# Substitutions in an antibody Fv modelled against an LtfC/p132/Gp6 beta-sandwich domain-containing protein

The starting design was an antibody Fv modelled across strands and adjoining loops of an LtfC/p132/Gp6 beta-sandwich domain-containing protein. All structures and binding outcomes here were computed, and none came from an assay. Numbering is sequential along each chain.

Target sequence: MSVYVSNLIINTGATFSQSFDLLESDSTSPLNLGGFSVAAQFRKHAGSSSKTDFTTAITDAVNGKISISLTSTQTAAISKPGRYVYDVVIDNGSSVKTRVIEGSVLVREGVTR

Starting design: VH: QVQLVQSGAEVKKPGSSVKVSCKASGGSISDGAVSWVRQAPGQGLEWMGWILPAFRYTNYAQKFQGRVIITADESSNTAYMELNSLKSEDTAVYYCAKPDDPDGSGGNYYTPYYFEIWGQGTMVTVSS VL: DIVLTQTPLSLPVSLGDQASISCRSSQSLLLSSGNTYFHWYLQKPGQSPKLLIYKVSNRASGVPDRFSGSGSGTDFTLKISRVEAEDLGVYFCSQTDDNMRPTFGAGTKLELK

A model of the two together, with the target as the first chain:
């Protein structure tokens, strides 16, 4: 599996949702996620103690489909606009963890209040 | 710990519809999947479908596809199961259930791999 | 759909007996991750089902250590080392497959002789 770079934009006060289709290392076959779990976080820096956890789901395990999201309440609670970093990690259920997606998160301040 | 409280018993005529509610307390309905399972009198458990409320994504058992609608409303912290075109064989106790995260893994908490938290059940009787 | 066949359907016991319940699946429950999402539930009369054992052998919170689960592939077993009155009821096996669709066994009624 290759680590994909995907940069996200989160608007505070708005719902955020993003889906991903994960592929096997051959880049032609879906990664079967049956029995896996998924986690994703963003932080100001990789070493920061402060984090925001995405809500994650495997929406179609056989076809490698996952989703990450934040509610409008969660995005409104992000205290500082600006650039963050994130990744998405899958776990095969036996503590074999694989980073499958990484990138930046640009948090933009909402105007409507 | 999250608790699930369901709406009261219903008596329905064949051909009508029923909508059962499942209200979460002590946590958000959107934290993890909500599954619906029914049990006809004296019989076993039958899975009907689930919703991932955070994504509004549903999966229905083939037997119920086209007759069941599962929804969730974050503002009322409540999930709903609507079953249409009722028949006498739909007489059953209807349960809502949610996973909990006993491993602390996060991902398993949001996917419907098992059912740790159950509502009290709602009896739906379909008779003329 | 994956069919789960429980045996026996009725298990009369005396208090203090060891009890053993089998569940056999129509196909292997080993998922792509290497995990097996196979579970046991107990339903006492007039109550909702309660999770007893998850992922083959893990006891749910508050479940006494006299309950143990084992198995792999297609064959699974629940054992109760010393049956107590509170253990009486109907035991259901359950699985969730790669498509995240659960099925249940027909149940085994544990009852006094």
């Amino acid at each position: 599996m290759s680590v994909y770079v995907s940069n996200l934009i989160i608007n505070t006060g708005a719902t955020f949702s993003q889906s991903f289709d994960l592929l096997e290392s051959d880049s032609t076959s879906p990664l079967n996620l049956g029995g896996f779990s998924v986690a994703a976080q963003f932080r100001k820096h990789a070493g920061s103690s402060s984090k925001t956890d995405f809500t994650t789901a495997i929406t179609d395990a056989v076809n490698g489909k996952i989703s990450i999201s934040l509610t409008s309440t969660q995005t409104a609670a992000i205290s500082k606009p600006g650039r963050y970093v994130y990744d998405v990690v899958i776990d095969n259920g036996s503590s074999v963890k694989t980073r499958v997606i990484e990138g930046s998160v640009l948090v933009r301040e909402g105007v409507t209040r | 710990q999250v608790q699930l409280v369901q709406s009261g018993a219903e008596v329905k005529k064949p051909g009508s519809s029923v909508k059962v509610s499942c209200k979460a307390s002590g946590g958000s309905i959107s934290d993890g999947a909500v599954s619906w399972v029914r049990q006809a009198p004296g019989q076993g458990l039958e899975w009907m479908g689930w919703i991932l409320p955070a994504f509004r994504y549903t999966n229905y058992a083939q037997k119920f596809q086209g007759r069941v609608i599962i929804t969730a409303d974050e503002s009322s912290n409540t999930a709903y199961m609507e079953l249409n075109s009722l028949k006498s064989e739909d007489t059953a106790v209807y349960y809502c259930a949610k996973p909990d995260d006993p491993d602390g893994s996060g991902g398993n908490y949001y996917t419907p791999y098992y059912f740790e938290i159950w509502g009290q059940g709602t009896m739906v009787t379909v008779s003329s | 759909d994956i069919v789960l066949t429980q045996t026996p359907l009725s298990l009369p016991v005396s208090l203090g007996d060891q009890a053993s319940i089998s569940c056999r699946s129509s196909q292997s429950l080993l998922l792509s991750s290497g995990n097996t999402y196979f579970h046991w539930y107990l339903q006492k009369p007039g109550q909702s089902p309660k999770l007893l054992i998850y992922k083959v052998s893990n006891r749910a919170s508050g479940v006494p250590d006299r309950f143990s689960g084992s198995g792999s592939g297609t064959d699974f077993t629940l054992k109760i080392s010393r049956v107590e009155a509170e253990d009486l009821g109907v035991y259901f096996c359950s699985q969730t497959d790669d498509n995240m669709r659960p099925t249940f066994g027909a149940g085994t009624k544990l009852e006094l002789k």

Heavy-chain CDR-H2 lay on target strands spanning Thr55–Thr59 and Ser67–Ser69, while CDR-H3 reached target Thr55, Gly35 and Phe36. Light-chain CDR-L1 met the target loops Asn32–Phe36 and Asn92–Gly93, and CDR-L3 touched target Asn32, Gly34, Ile58 and Thr59. This design was the initial running best.

## 1. Heavy-chain Phe55Gln + light-chain Asp98Leu

Heavy-chain Phe55, in CDR-H2, covered target Thr55–Ala57 and Ser67–Ser69. Light-chain Asp98, in CDR-L3, hydrogen-bonded to target Asn32 and rested against Gly34. The candidate was predicted to bind far less avidly than the running best and was dropped. It could not be placed reliably on the target. Losing a flat hydrophobic ring, a polar contact or both may have been responsible.

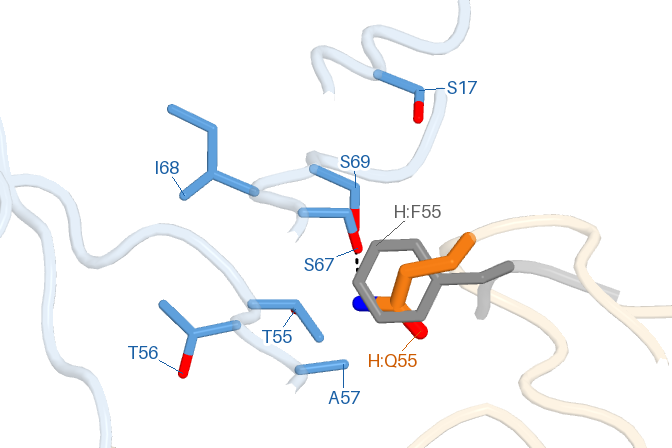
Heavy-chain Phe55Gln near target Thr55–Ala57 and Ser67–Ser69, with the old side chain gray, the new one orange and target residues blue. The close-ups each come from a single predicted structure, whose polar contacts are dashed; the discussion ignores those that don't recur across predictions.

## 2. Heavy-chain Phe55Trp + light-chain Ser33Val

Heavy-chain Phe55 lay across the target strands. Light-chain Ser33, in CDR-L1, hydrogen-bonded to the target Gly34 backbone and contacted Gly35, Phe36 and Asn92. Carrying these substitutions, the binder was greatly impaired in predicted binding and was set aside. Its position was uncertain. The larger indole or the branched valine, which lacks serine's hydroxyl, may have fitted poorly.

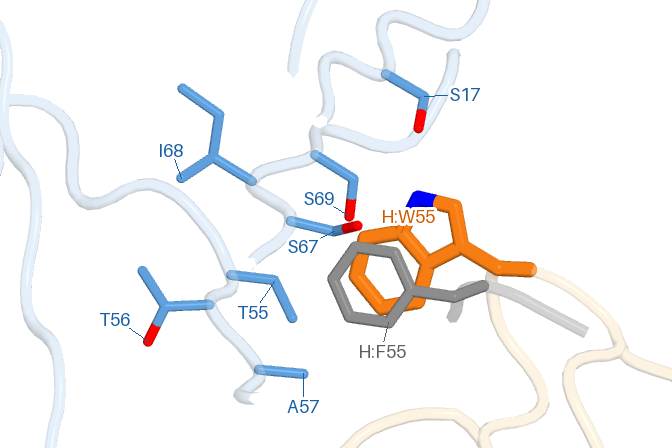
Heavy-chain Phe55Trp, overlaid on the earlier pose, near target Thr55–Ala57 and Ser67–Ser69.

## 3. Heavy-chain Phe55Tyr + light-chain Ser33Gly

These substitutions added a hydroxyl to the heavy-chain ring on the target strands and removed the light-chain side chain bonded to target Gly34. Predicted affinity worsened sharply, and neither was kept. No dependable binding geometry emerged. Retaining an aromatic ring was insufficient in this pair, although glycine's flexibility and missing hydroxyl could also explain the loss.

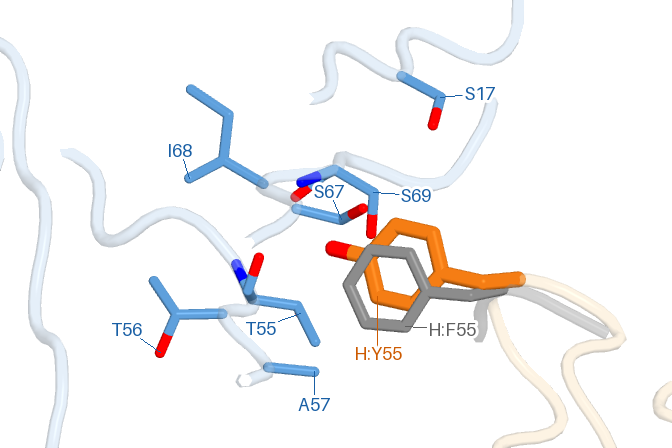
Heavy-chain Phe55Tyr, overlaid on the earlier pose, beside target Thr55–Ala57 and Ser67–Ser69.

## 4. Light-chain Leu31Tyr + Asp98Asn

Light-chain Leu31, in CDR-L1, and Asp98 both touched target Gly34, with Asp98 also bonded to Asn32. Much weaker binding was computed for the pair, which was discarded. The model gave no trustworthy placement. Tyrosine may have crowded the target loop, though the aspartate's charge was removed at the same time.

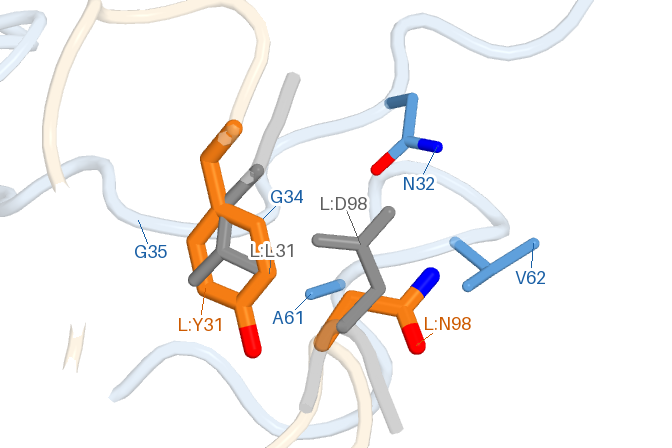
Light-chain Leu31Tyr + Asp98Asn, overlaid on the earlier pose, near target Asn32, Gly34 and Gly35.

## 5. Heavy-chain Phe55Ser + Tyr110Asn

Heavy-chain Phe55 and Tyr110, the latter in CDR-H3, both leaned on target Thr55. The candidate was expected to bind less avidly than the running best and was not retained. Its contacts could not be assigned with confidence. Small polar side chains probably covered the strand surface less well than the rings had.

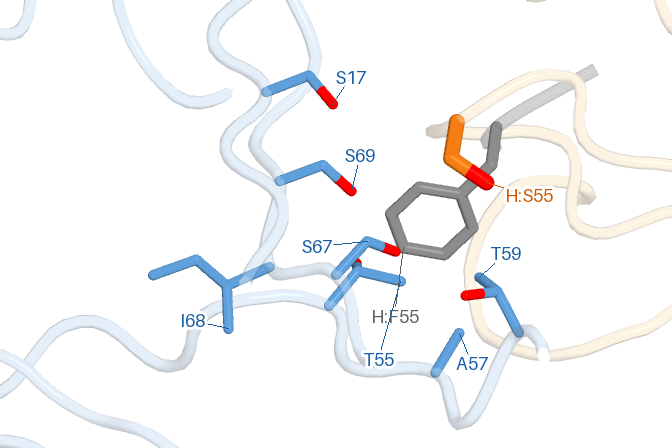
Heavy-chain Phe55Ser near target Thr55, Ala57 and Ser67–Ser69.

## 6. Heavy-chain Tyr110Arg + Tyr113Asn

In CDR-H3, heavy-chain Tyr110 touched target Thr55, while Tyr113 lay on target Gly35 and hydrogen-bonded to the Phe36 backbone. With both replaced, the binder was impaired in predicted binding, and the running best stood. The docking was again uncertain. Lost aromatic packing at either position was a plausible cause.

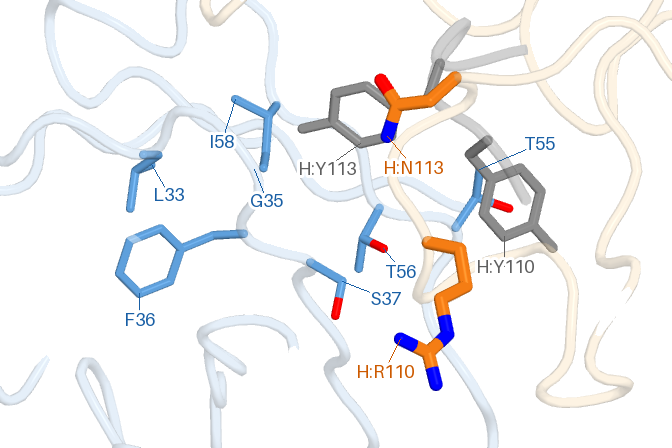
Heavy-chain Tyr110Arg + Tyr113Asn, overlaid on the earlier pose, near target Gly35, Phe36 and Thr55.

## 7. Light-chain Asn35Ser

Light-chain Asn35, in CDR-L1, hydrogen-bonded to the target Asn92 backbone and touched Gly93. Predicted affinity improved with serine, and this candidate became the running best. Serine kept the hydrogen bond but lost the Gly93 contact, while heavy-chain Tyr113 gained packing against target Phe36. The shorter side chain may have let the Fv settle more closely.

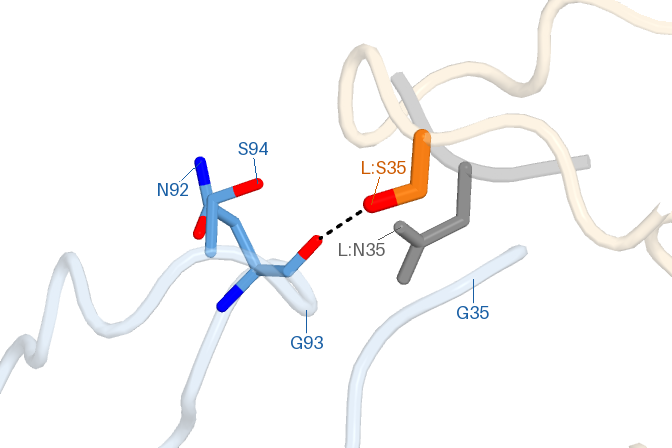
Light-chain Asn35Ser beside target Asn92, Gly93 and Ser94.

## 8. Heavy-chain Tyr113Val

Heavy-chain Tyr113 now lay against target Gly35 and Phe36 and hydrogen-bonded to both backbones. Weaker binding was computed for valine, which was rejected. It made no persistent target contact, and heavy-chain Ala54 lost its contact with target Thr55. Valine was probably too short to reach the loop.

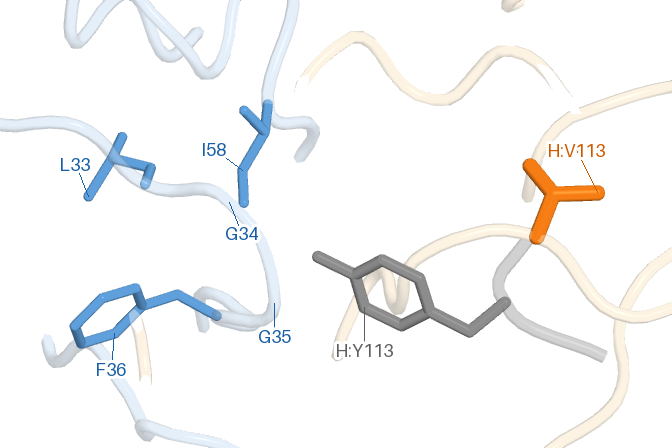
Heavy-chain Tyr113Val near target Leu33–Phe36 and Ile58.

## 9. Light-chain Asp98Asn

Light-chain Asp98 still hydrogen-bonded to target Asn32 and touched Gly34. With asparagine, the binder was expected to bind about as avidly as the running best, which stayed in place. The Gly34 contact survived, but the hydrogen bond disappeared, as did heavy-chain Ala54 packing on target Thr55. Neither the charge nor the bond seemed essential here. This cast suspicion on Leu31Tyr in candidate 4, although the backgrounds differed.

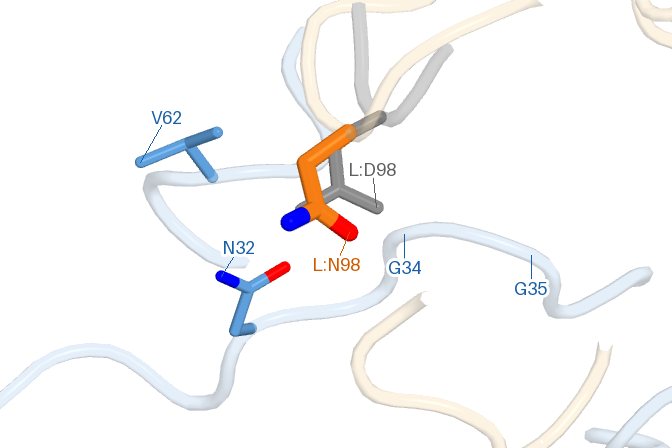
Light-chain Asp98Asn near target Asn32, Gly34 and Val62.

## 10. Heavy-chain Tyr113Trp

Heavy-chain Tyr113 provided packing and hydrogen bonds at target Gly35 and Phe36. Carrying tryptophan, the binder was improved in predicted binding and became the running best.

The indole lay on target Gly34 and Gly35 without the tyrosine's hydrogen bonds. Light-chain Asp98 gained packing and a backbone-to-backbone hydrogen bond with target Val62, and light-chain Met100 reached target Asp60. Light-chain Ser33 and Ser35 lost their bonds to target Asn92. Glycines leave the backbone exposed, so a broad, flat ring probably suited this loop, consistent with the poorer results for valine and the asparagine-containing pair.

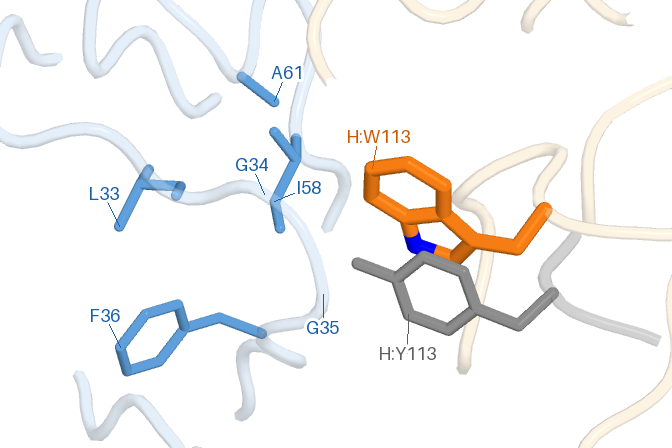
Heavy-chain Tyr113Trp near target Gly34, Gly35 and Phe36.

## 11. Light-chain Asp98Gln

Light-chain Asp98 now touched and hydrogen-bonded to both target Asn32 and Val62. Predicted affinity worsened with glutamine, which was not kept. Only the Asn32 bond remained at this position. Heavy-chain Tyr110 lost target Ala57 and light-chain Met100 lost target Asp60, although new hydrogen bonds formed elsewhere. Since asparagine had been tolerated earlier, extra length seemed a likelier cause than lost charge.

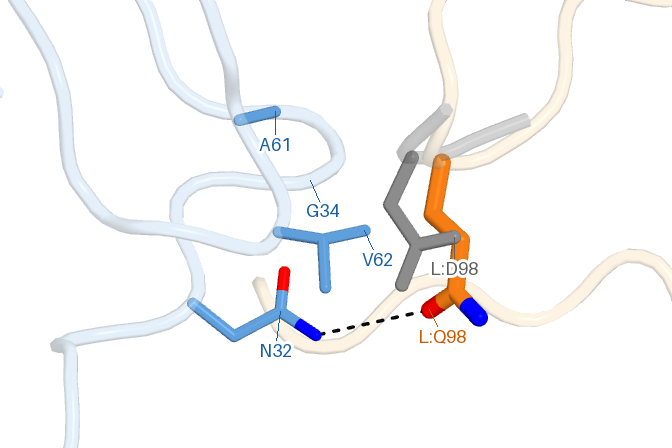
Light-chain Asp98Gln near target Asn32, Ala61 and Val62.

## 12. Light-chain Ser33Gly + Asp98Ser

Light-chain Ser33 hydrogen-bonded to the target Gly34 and Gly35 backbones and touched Phe36 and Asn92, while light-chain Asp98 bridged target Asn32 and Val62. Weaker binding was computed, and the pair was dropped. Light-chain Gly33 made only a backbone hydrogen bond to target Asn92, Ser98 merely grazed the target, and Ser32 lost its bonds to target Asn32 and Gly34. Either truncation could have loosened the hold on this loop.

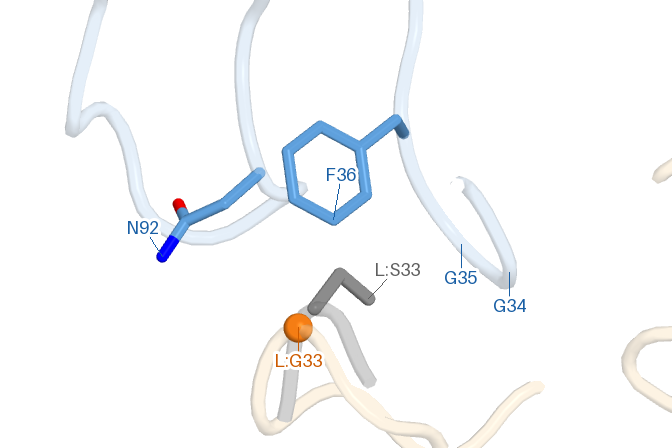
Light-chain Ser33Gly near target Gly34–Phe36 and Asn92.

## 13. Light-chain Ser33Pro

Light-chain Ser33 engaged the target Gly34–Phe36 stretch through both side chain and backbone. With proline, the binder was predicted to bind far less avidly than the running best, which was retained. Proline made only a backbone hydrogen bond to target Ser94, and light-chain Ser32 lost hold of target Asn32. Like valine and glycine, proline lacks a hydroxyl. Its ring also removes the backbone NH and may have distorted CDR-L1.

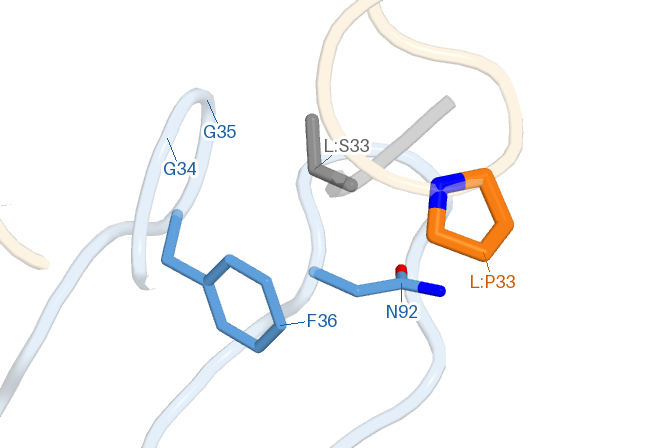
Light-chain Ser33Pro beside target Gly34–Phe36 and Asn92.

## 14. Heavy-chain Phe55Leu + light-chain Asp98Glu

Heavy-chain Phe55 still spanned the target strands, and light-chain Asp98 contacted target Asn32 and Val62. Carrying both substitutions, the binder was severely impaired in predicted binding and was discarded. Leucine touched only target Ser67. Glutamate, like glutamine, kept the Asn32 bond but lost Val62. Preserving hydrophobicity and charge apparently did not compensate for altered shape, although the individual effects were unresolved.

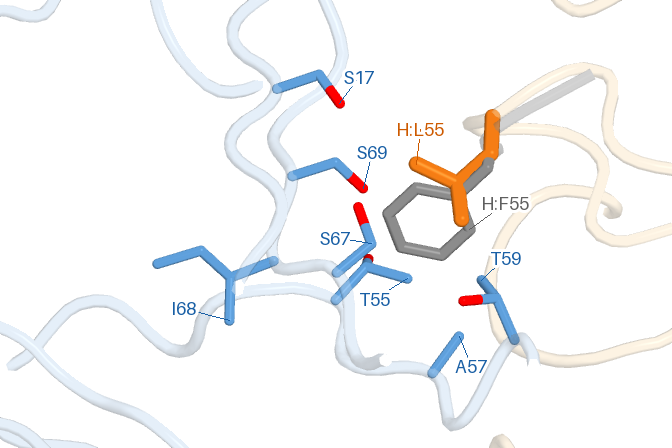
Heavy-chain Phe55Leu near target Thr55, Ala57 and Ser67–Ser69.

## 15. Heavy-chain Thr111Asn + light-chain Tyr37Leu

Heavy-chain Thr111, in CDR-H3, only brushed target Ile58, and light-chain Tyr37, in CDR-L1, rested on target Gly35. Predicted affinity improved, and the pair was carried into the running best.

Heavy-chain Asn111 packed against target Ile58 and hydrogen-bonded to its backbone, while light-chain Leu37 preserved the Gly35 contact. Further hydrogen bonds joined heavy-chain Asn108 to target Thr56, heavy-chain Trp113 to the target Phe36 backbone, and light-chain Lys55 to the target Gly93 backbone. Light-chain Ser32 lost some loop contacts. An amide suits exposed strand backbone, but the gain could not be assigned to either substitution alone.

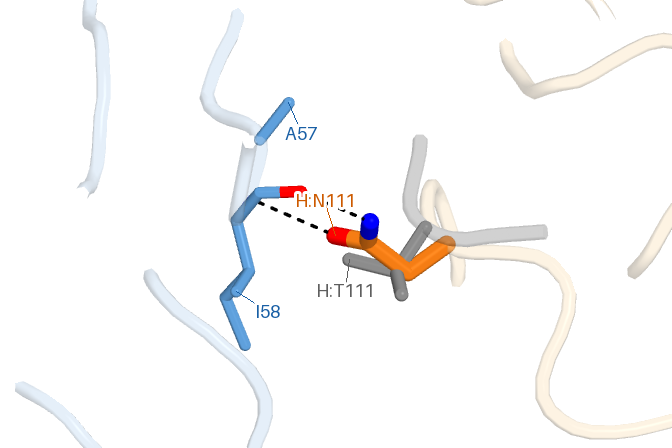
Heavy-chain Thr111Asn beside target Ala57 and Ile58.

## 16. Light-chain Leu37His

Light-chain Leu37 sat against target Gly35. Weaker binding was computed for histidine, which was not adopted. It scarcely reached Gly35, and light-chain Asp98 lost its packing on target Val62, although heavy-chain Tyr57 and light-chain Ser32 gained backbone hydrogen bonds to the target. The polar imidazole probably filled this space less well than leucine.

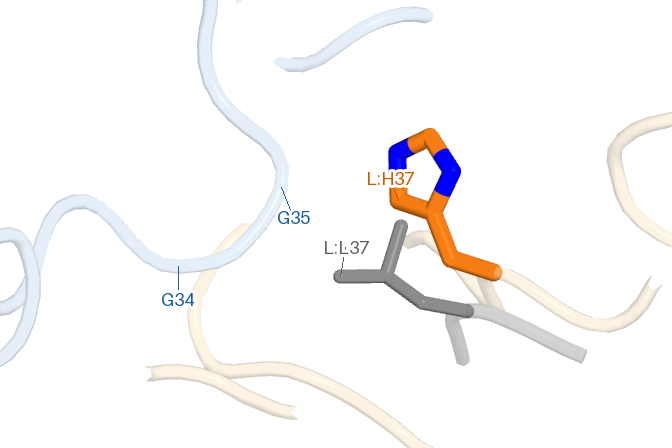
Light-chain Leu37His near target Gly34 and Gly35.

## Final design

Candidate 15 was the overall best, combining heavy-chain Thr111Asn + Tyr113Trp with light-chain Asn35Ser + Tyr37Leu. It was predicted to bind far better than the starting design, and its interface was modelled with confidence.

Final sequence: VH: QVQLVQSGAEVKKPGSSVKVSCKASGGSISDGAVSWVRQAPGQGLEWMGWILPAFRYTNYAQKFQGRVIITADESSNTAYMELNSLKSEDTAVYYCAKPDDPDGSGGNYYNPWYFEIWGQGTMVTVSS VL: DIVLTQTPLSLPVSLGDQASISCRSSQSLLLSSGSTLFHWYLQKPGQSPKLLIYKVSNRASGVPDRFSGSGSGTDFTLKISRVEAEDLGVYFCSQTDDNMRPTFGAGTKLELK

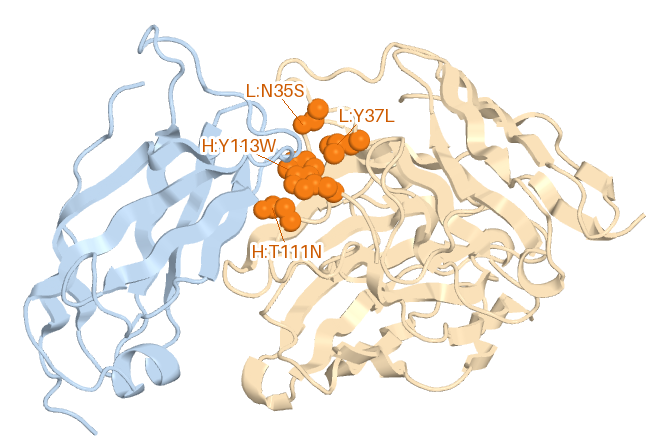
The final complex, with the target pale blue, the binder pale orange and side chains that differ from the start shown as orange spheres.

## What the predictions favored

On the target strands, the predictions favored heavy-chain Phe55 across target Thr55–Ala57 and Ser67–Ser69, with heavy-chain Tyr110 alongside. Every replacement of either fared worse, though always within a pair of substitutions. The best design also had a heavy-chain amide, Asn111, bonded to the target Ile58 backbone.

At the target's glycine-rich loop, the predictions favored a broad aromatic at heavy-chain 113, preferably tryptophan, and leucine over histidine at light-chain 37. Serine suited light-chain 33 and 35, both of which bonded to the target Gly34 backbone in the final model. Light-chain 98 appeared to need an aspartate-sized side chain between target Asn32 and Val62.

The changes to avoid, on these predictions, were shrinking heavy-chain 113, lengthening light-chain 98, replacing light-chain Ser33 (especially with proline) and, less certainly, enlarging light-chain Leu31. New hydrogen bonds alone were a poor guide, since several candidates gained them while losing packing and predicted affinity.